# An antibody Fv against a dATP/dGTP diphosphohydrolase N-terminal domain-containing protein

The target is a dATP/dGTP diphosphohydrolase N-terminal domain-containing protein.

Target sequence: MSTKTKMKPLPKWFNGDVYPKGGTVENIFTGEPAELNANELSMYDLIMGLTMILERTGYRSEKLMKDHRRGLDWFRRANALAYMILLD

Starting Fv, numbered sequentially along each chain: VH: EVQLVQSGAEVKKPGESLKISCKGSGYSFDYSLVGWVRQMPGKGLEWMGVIFPEISYTRYSPSFQGQVTISADKSISTAYLQWSSLKASDTAMYYCARFSLAAHTIYADNGGVVWGKGTTVTVSS VL: QSVLTQPPSASGTPGQRVTISCSGSSSNFEGYYIYWYQQLPGTAPKLFIYRNNLRPSGVPDRFSGSKSGTSASLAISGLRSEDEADYYCAAAPPSSDTTVFGTGTKVTVL

In silico complex, binder last:
């Protein structure tokens, strides 16, 4: 189990934008903040973008749904606390 | 890093067909939407439509539905705008723009938006 | 066709504050983000404001945006001669699969 200071590598399937630095993100409903490292921030943005386009397209893409599930699974393993704050 | 390279200027006659291109580089095409914007001489920006190539999802402005075809070839990271029969009123500048799906937080530089330099299309008899 | 309403022009002298309005409807504002583009003559539009009030890297902090109800505003404080350009608002949902542009405002520096 890596420490809080170790950054879990993005999975090979990840084709989203990769950020050079982390940052603070707030839950869109509660405003509760979570600190993300660069890779967690990169994956979070992809997860949120996939959610939005899946909603617009009626969840018709099996590929996008798979990527969304894999992204959530990766994020939960990378930072369970931030997952609970932002995505649960 | 992310670039959109548009095809060169076109001079055409009414009734001719045309397909112009927008090639992306410096990023993965997988999570990008490519939109097309018309700007007629001396006029404002008009959204024509968009493609999400990963799932071949297209959406057109009502003003352009049935007037043009938007398509893409993922294997070469290229989006297209196509007319089957040009009119003089199609004379305009045509921009493509890339919108990242992965640009949802406040940290996405440029809001995940990149523009091409435009393709001038001139249609005259 | 849906379009956002902007004043056709705005002007000021160097150092002044100029404000540009952008008006829409609930159908193109509710749950949508507002963007502002600067367009210099003969060039592609350049993003100056995204997500209502955020500036991309490299855009001066004298540019600010706001959104309230079905209206948005771009403010340019400390007006400079290089700010003379056309400015367009745009509204888009978070999915980015549609966009509505404003009519455009020509800013003149006197």
């Amino acid at each position: 189990m890596s420490t809080k200071t170790k950054m879990k590598p993005l999975p090979k399937w990840f084709n989203g934008d990769v950020y050079p630095k982390g940052g603070t993100v707030e839950n869109i409903f509660t405003g509760e903040p979570a600190e993300l490292n660069a890779n967690e921030l990169s994956m979070y943005d992809l997860i949120m973008g996939l959610t939005m386009i899946l909603e617009r397209t009626g969840y018709r893409s099996e590929k996008l749904m798979k990527d969304h599930r894999r992204g959530l699974d990766w994020f939960r393993r990378a930072n369970a606390l931030a997952y609970m704050i932002l995505l649960d | 890093e992310v670039q959109l390279v548009q095809s060169g200027a076109e001079v055409k006659k009414p009734g001719e067909s045309l397909k112009i291109s927008c090639k992306g580089s410096g990023y993965s095409f997988d999570y990008s939407l490519v939109g097309w914007v018309r700007q007629m001489p001396g006029k404002g920006l008009e959204w024509m439509g968009v493609i999400f190539p990963e799932i071949s999802y297209t959406r057109y402005s009502p003003s352009f539905q049935g007037q043009v075809t938007i398509s893409a070839d993922k294997s070469i990271s290229t989006a297209y705008l196509q007319w089957s029969s040009l009119k003089a009123s199609d004379t305009a500048m045509y921009y493509c723009a890339r919108f990242s799906l992965a640009a949802h937080t406040i940290y996405a530089d440029n809001g995940g938006v990149v523009w091409g330099k435009g393709t001038t299309v001139t249609v005259s008899s | 066709q849906s379009v956002l309403t902007q004043p056709p022009s705005a002007s000021g002298t160097p150092g002044q504050r100029v404000t540009i309005s952008c008006s829409g409807s609930s159908s193109n504002f509710e749950g949508y983000y507002i963007y502002w583009y600067q367009q210099l003559p003969g060039t592609a539009p350049k993003l100056f404001i995204y997500r209502n009030n955020l500036r991309p890297s490299g855009v001066p902090d004298r540019f600010s945006g706001s959104k309230s109800g079905t209206s948005a505003s771009l403010a340019i404080s400390g007006l400079r001669s290089e700010d003379e350009a056309d400015y367009y608002c745009a509204a888009a949902p978070p999915s980015s699969d549609t966009t509505v542009f404003g009519t455009g405002t020509k800013v003149t520096v006197l």

All structures here, and all gains, losses and neutral effects, are computational estimates rather than measurements.

## The heavy-chain CDR3 loop

Round 1 makes heavy-chain H104I, replacing a histidine that only grazes target Asp45. The variant's predicted affinity rises above that of the starting Fv. Ile104 lies against Leu41, Tyr44 and Asp45 on a target helix, where a branched hydrocarbon probably suits the leucine and aromatic ring better than a polar imidazole does. This variant becomes the working design.

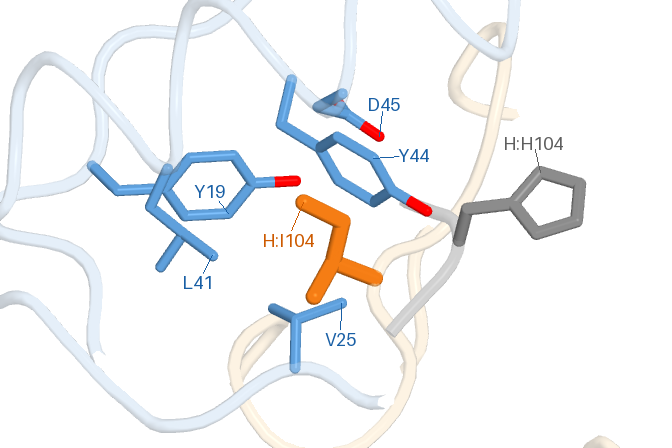
Heavy-chain H104I near target Tyr19, Val25, Leu41, Tyr44 and Asp45, with the old binder laid onto the new pose, the old side chain gray, the new one orange and target residues blue. Each close-up shows one of several predicted models, with close polar atoms joined by dashes; the text counts only contacts that most of the models share.

Round 2 tries heavy-chain T105S, at a threonine with no steady target contact in the working design. The mutation is predicted to be neutral for binding and is not kept. Serine brushes target Tyr19 and Asp45, and the missing methyl group appears to matter little in this pose.

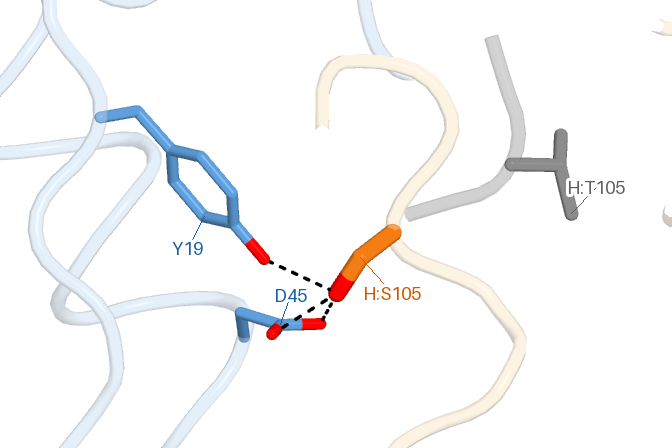
Heavy-chain T105S beside target Tyr19 and Asp45.

Round 3 introduces heavy-chain A102I, where alanine lightly contacts target Tyr19, Asp45, Met48 and Gly49. The computed consequence for complex formation is a loss, so alanine stays. Isoleucine rests against target Asp45 alone, suggesting that a bulky, branched side chain fits poorly so near the helix.

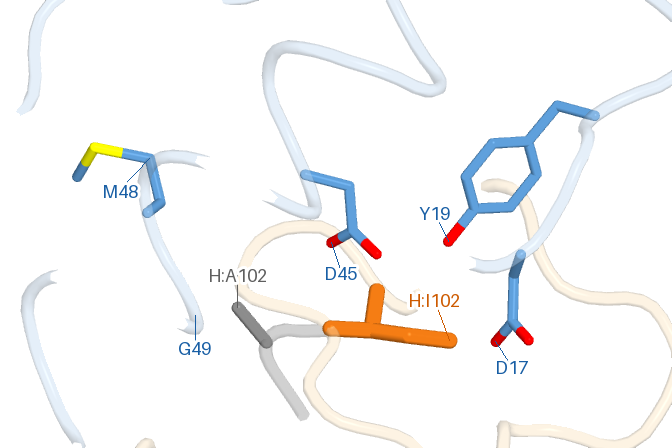
Heavy-chain A102I among target Asp17, Tyr19, Asp45, Met48 and Gly49.

## Heavy-chain CDR1 and the CDR3 loops

Round 4 pairs heavy-chain D30S with light-chain P94I. The aspartate skims target Asn15, and the proline sits against target Met52. Predicted affinity stays about level with the working design, and neither mutation is adopted. Ser30 has no lasting contact and Ile94 just reaches target Ile28. New packing elsewhere, including light-chain Ser95 against target Met52, may compensate.

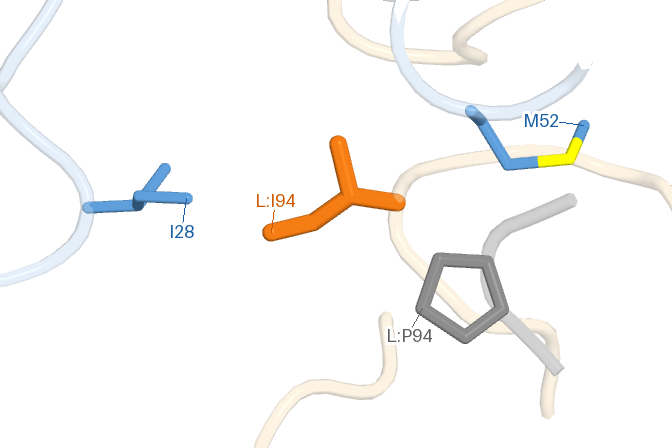
Light-chain P94I with target Ile28 and Met52.

Round 5 combines heavy-chain Y31L and R98K. Tyr31 nestles among target Asn15, Leu46, Leu50 and Leu64 and hydrogen-bonds to target Asp67, while Arg98 forms a salt bridge with target Asp17. The pair is predicted to be severely detrimental to binding and is dropped. Lysine preserves the bridge, but leucine retains only the Asn15 contact. This points to the missing tyrosine, although the round does not separate the mutations.

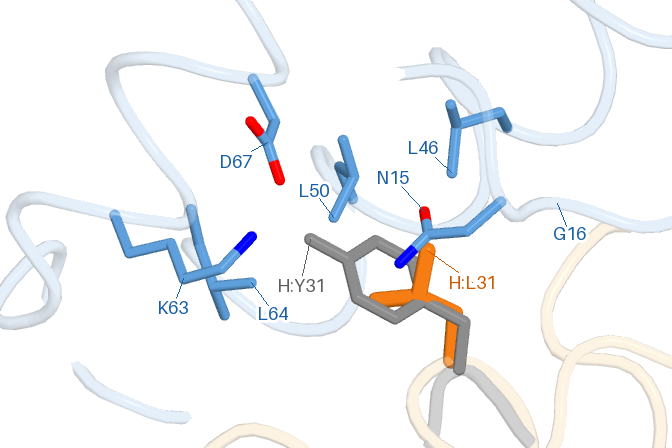
Heavy-chain Y31L with target residues including Asn15, Leu46, Leu50, Leu64 and Asp67.

Round 6 makes heavy-chain Y27L and A102T. The tyrosine grazes target Asp17, and the alanine lies lightly against target Tyr19, Asp45, Met48 and Gly49. The modelled result is a loss of binding, and both are set aside. Leu27 has no steady partner, Thr102 meets target Leu46 and Gly49, and contacts in heavy-chain CDR2 rearrange. As in round 3, branching at position 102 may be unwelcome, but either mutation could be responsible.

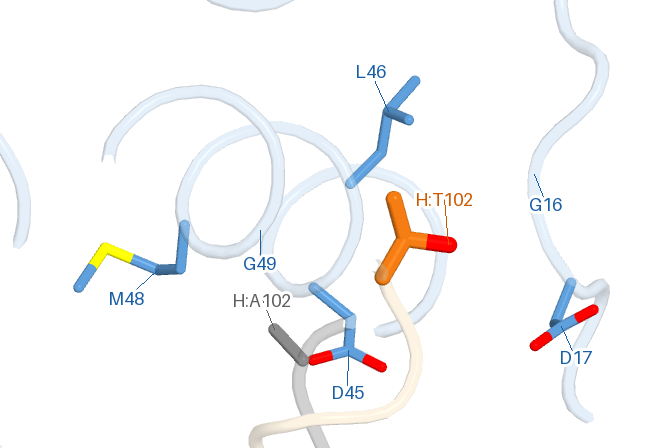
Heavy-chain A102T near target Gly16, Asp17, Asp45, Leu46, Met48 and Gly49.

Round 7 joins heavy-chain Y31H to light-chain P94M, changing the tyrosine that spans the target's leucines and Asp67, and the proline beside target Met52. Predicted affinity sinks below that of the working design, which stands. Methionine keeps the Met52 contact, while histidine meets target Gly16, Leu46 and Gly49. Its shorter reach may explain the lost contacts with target Leu50, Leu64 and Asp67, though its share of the decline is uncertain.

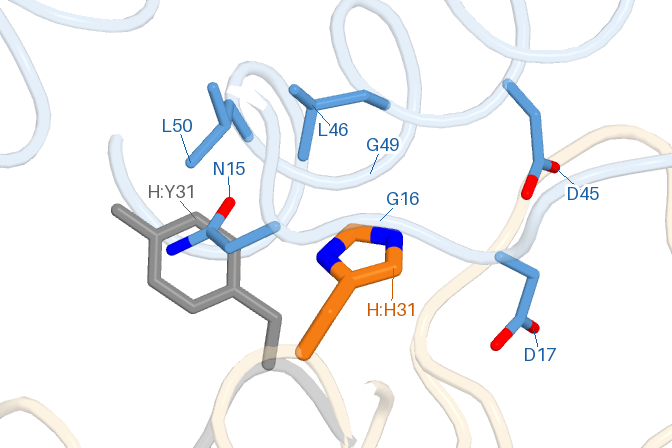
Heavy-chain Y31H with target residues including Asn15, Gly16, Leu46, Gly49 and Leu50.

Round 8 changes that same tyrosine alone, with heavy-chain Y31W. The mutation is predicted to weaken binding and is discarded. Tryptophan still covers target Asn15, Leu46 and Leu50, but loses Leu64 and the hydrogen bond to Asp67. An aromatic surface seems insufficient without a hydroxyl placed to meet the carboxylate.

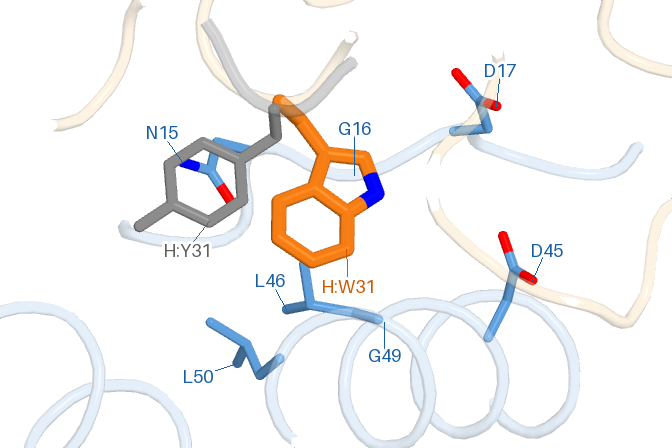
Heavy-chain Y31W with target residues including Asn15, Leu46 and Leu50.

## Along the target's helices

Round 9 makes heavy-chain F52W, at a phenylalanine lodged against target Ile53 and Leu64. The computed effect on complex formation is a large loss, so phenylalanine remains. Tryptophan contacts target Arg56 instead, and heavy-chain Ile55 also loses target Leu64. The larger ring probably cannot fit the hydrophobic site and disturbs its neighbors.

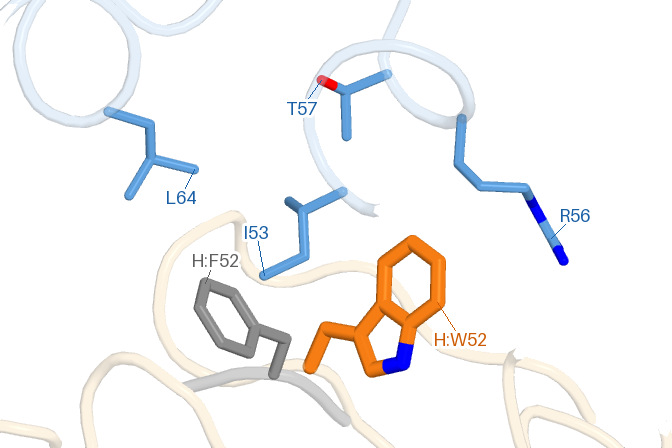
Heavy-chain F52W among target Ile53, Arg56, Thr57 and Leu64.

Round 10 couples heavy-chain I104S with light-chain D97S. The isoleucine covers target Leu41, Tyr44 and Asp45, and the aspartate lies against target Arg56 in a salt bridge. Expected affinity falls far below that of the working design, and the pair is rejected. Ser104 hydrogen-bonds to target Asp45, while Ser97 has no stable contact. Lost hydrophobic packing and lost charge pairing may both contribute.

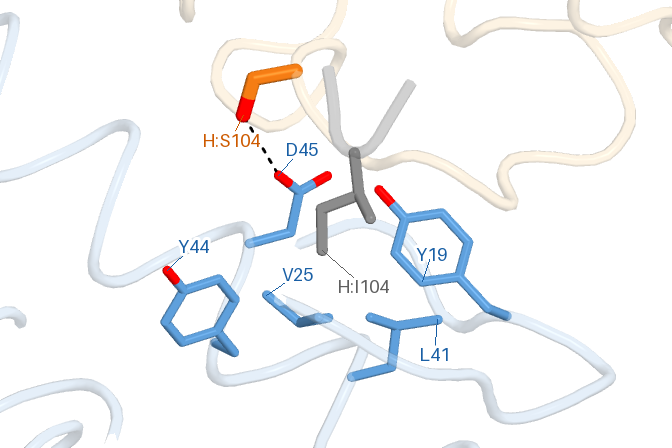
Heavy-chain I104S near target Tyr19, Val25, Leu41, Tyr44 and Asp45.

Round 11 tries heavy-chain Y31V, again replacing the tyrosine that links target Asn15, the leucine cluster and Asp67. It is predicted to be highly detrimental to binding and is not retained. Valine touches only target Asn15, as leucine did. Every replacement tried here loses target Leu64 and Asp67, which suggests that tyrosine's length and hydroxyl both matter.

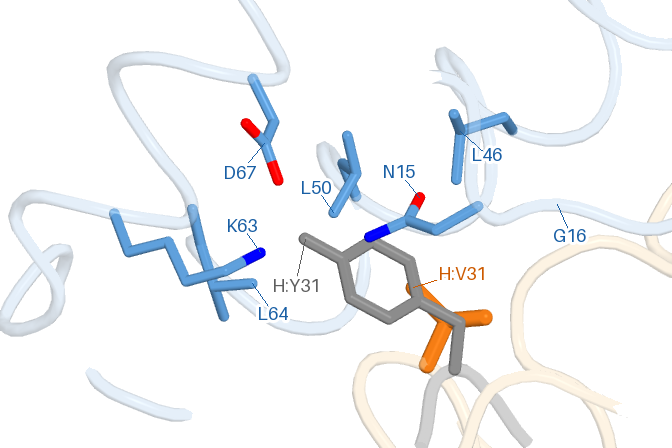
Heavy-chain Y31V with target residues including Asn15, Leu46, Leu50, Leu64 and Asp67.

## Around the target's Asn15 loop and nearby strand

Round 12 brings together heavy-chain S28N and light-chain S95L. Ser28 rests on target Asn15 and Gly16, hydrogen-bonding to the asparagine's backbone and side chain, while Ser95 lies against target Arg56. The predicted consequence for binding is a gain, and both mutations enter the working design. In a shifted pose, Asn28 keeps the backbone bond and Leu95 meets target Ile28 and Met48. Heavy-chain Tyr31 and Ser100 gain hydrogen bonds to target Asn15 and Tyr19, respectively. Burying leucine plausibly helps, but neither mutation can be credited alone.

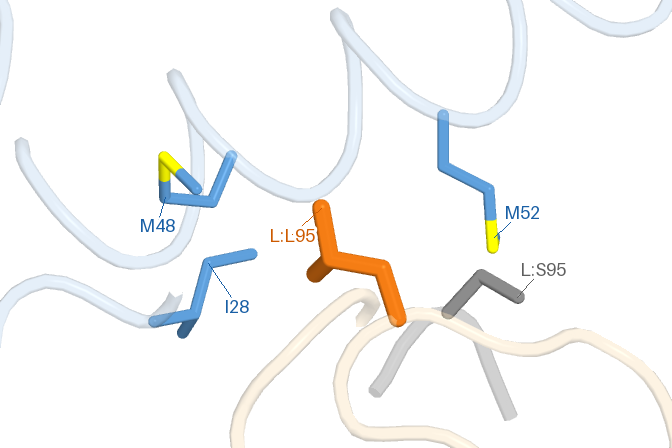
Light-chain S95L with target Ile28, Met48 and Met52, the old binder laid onto the new pose.

Round 13 makes heavy-chain S100T, where serine sits against target Asp17 and hydrogen-bonds to both it and target Tyr19. Computed affinity is about unchanged, and serine stays. Threonine only skims those residues, but the pose shifts and heavy-chain Ile104 gains target Tyr44 and Met48, perhaps offsetting the lost bonds.

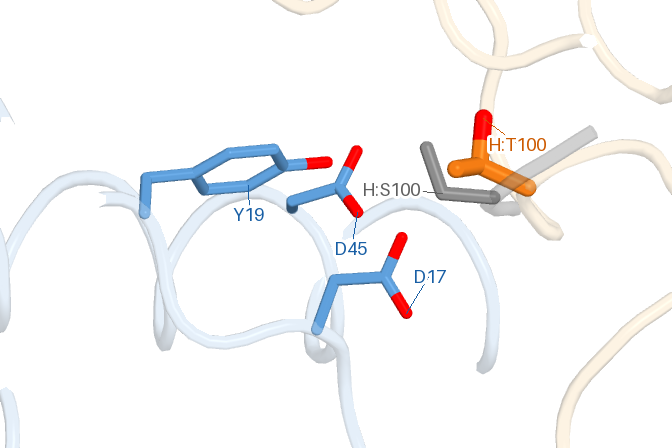
Heavy-chain S100T beside target Asp17 and Tyr19.

Round 14 introduces heavy-chain R98I, replacing the arginine paired with target Asp17. The mutation is predicted to harm binding greatly and is left out. Isoleucine finds no steady contact, the pose moves, and heavy-chain Tyr31 loses hydrogen bonds to target Asn15 and Lys63. The salt bridge probably helps position the binder as well as attracting the target.

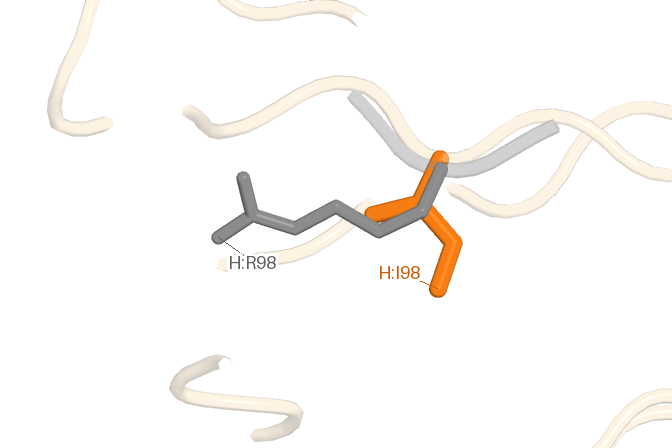
Heavy-chain R98I, with the old binder laid onto the new pose and no target residue near enough to draw.

Round 15 tests heavy-chain S32D, at a serine in faint contact with target Asp17. The modelled effect on complex formation is a loss, leaving the working design unchanged. Asp32 has no lasting contact, and in the shifted pose heavy-chain Asn28 and Tyr31 lose their hydrogen bonds to target Asn15. Repulsion between the new carboxylate and target Asp17 is a likely cause.

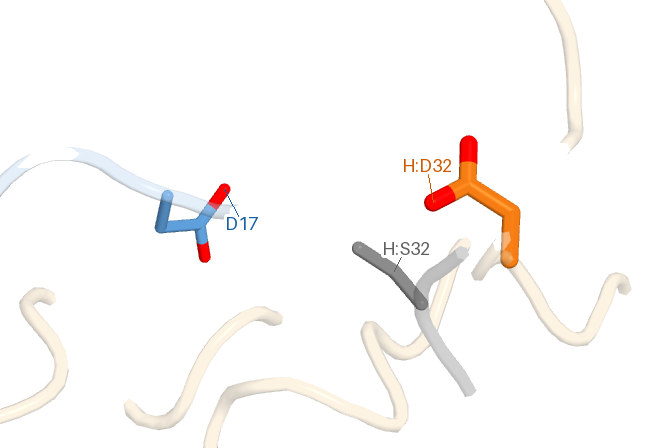
Heavy-chain S32D with target Asp17.

Round 16 makes heavy-chain I106K, where isoleucine leans on target Val25 and Tyr44. Predicted affinity rises above that of the working design, and the mutation is kept. Lysine merely grazes target Thr24, so its own contacts do not explain the gain. The accompanying shift in pose may help: although some contacts are lost, heavy-chain Ile104, Thr105 and Tyr107 now meet target Met48, Asp45 and Gly23, respectively.

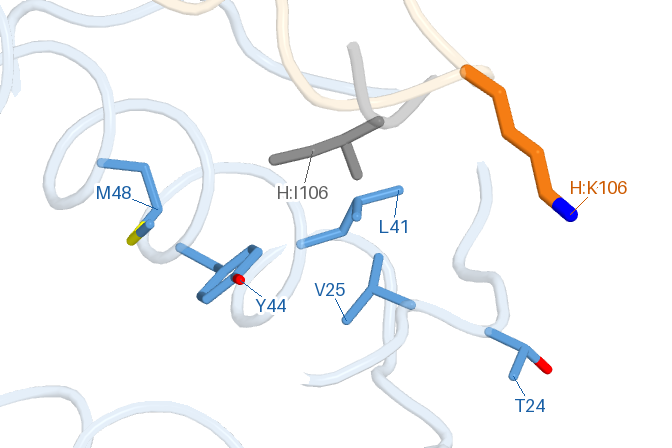
Heavy-chain I106K near target Thr24, Val25, Leu41, Tyr44 and Met48.

## The whole interface

The best design carries heavy-chain S28N, H104I and I106K and light-chain S95L. It is predicted to bind far better than the starting Fv, and its interface is modelled with confidence.

Final sequence: VH: EVQLVQSGAEVKKPGESLKISCKGSGYNFDYSLVGWVRQMPGKGLEWMGVIFPEISYTRYSPSFQGQVTISADKSISTAYLQWSSLKASDTAMYYCARFSLAAITKYADNGGVVWGKGTTVTVSS VL: QSVLTQPPSASGTPGQRVTISCSGSSSNFEGYYIYWYQQLPGTAPKLFIYRNNLRPSGVPDRFSGSKSGTSASLAISGLRSEDEADYYCAAAPPLSDTTVFGTGTKVTVL

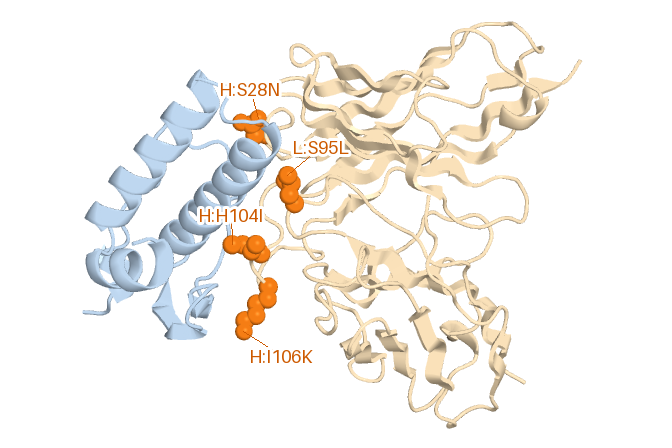
The final complex, with the target pale blue, the binder pale orange and the side chains that differ from the start as orange spheres.

The predictions favor closely fitted hydrophobic side chains along the target's helices. Heavy-chain Phe52 meets target Ile53 and Leu64, and heavy-chain Ile104 ends up against target Tyr44 and Met48. Light-chain Leu95, tested only in a pair, settles on target Met52, Ile53 and Arg56. Heavy-chain Ile55, Tyr57, Leu101 and Tyr107 add packing but are never varied.

They also favor specific polar anchors: tyrosine at heavy-chain position 31, reaching across the target's leucines to Asp67, and a positive charge, here arginine, at heavy-chain position 98 opposite target Asp17. An acidic residue at light-chain position 97, facing target Arg56, is probably worth keeping too. Heavy-chain position 106 does better with lysine than isoleucine, so more hydrophobic contact is not always preferred.

On the heavy chain, the predictions argue against replacing Tyr31, enlarging Phe52, putting a branched side chain at position 102, removing the charge at position 98, or placing an acid at position 32 beside target Asp17.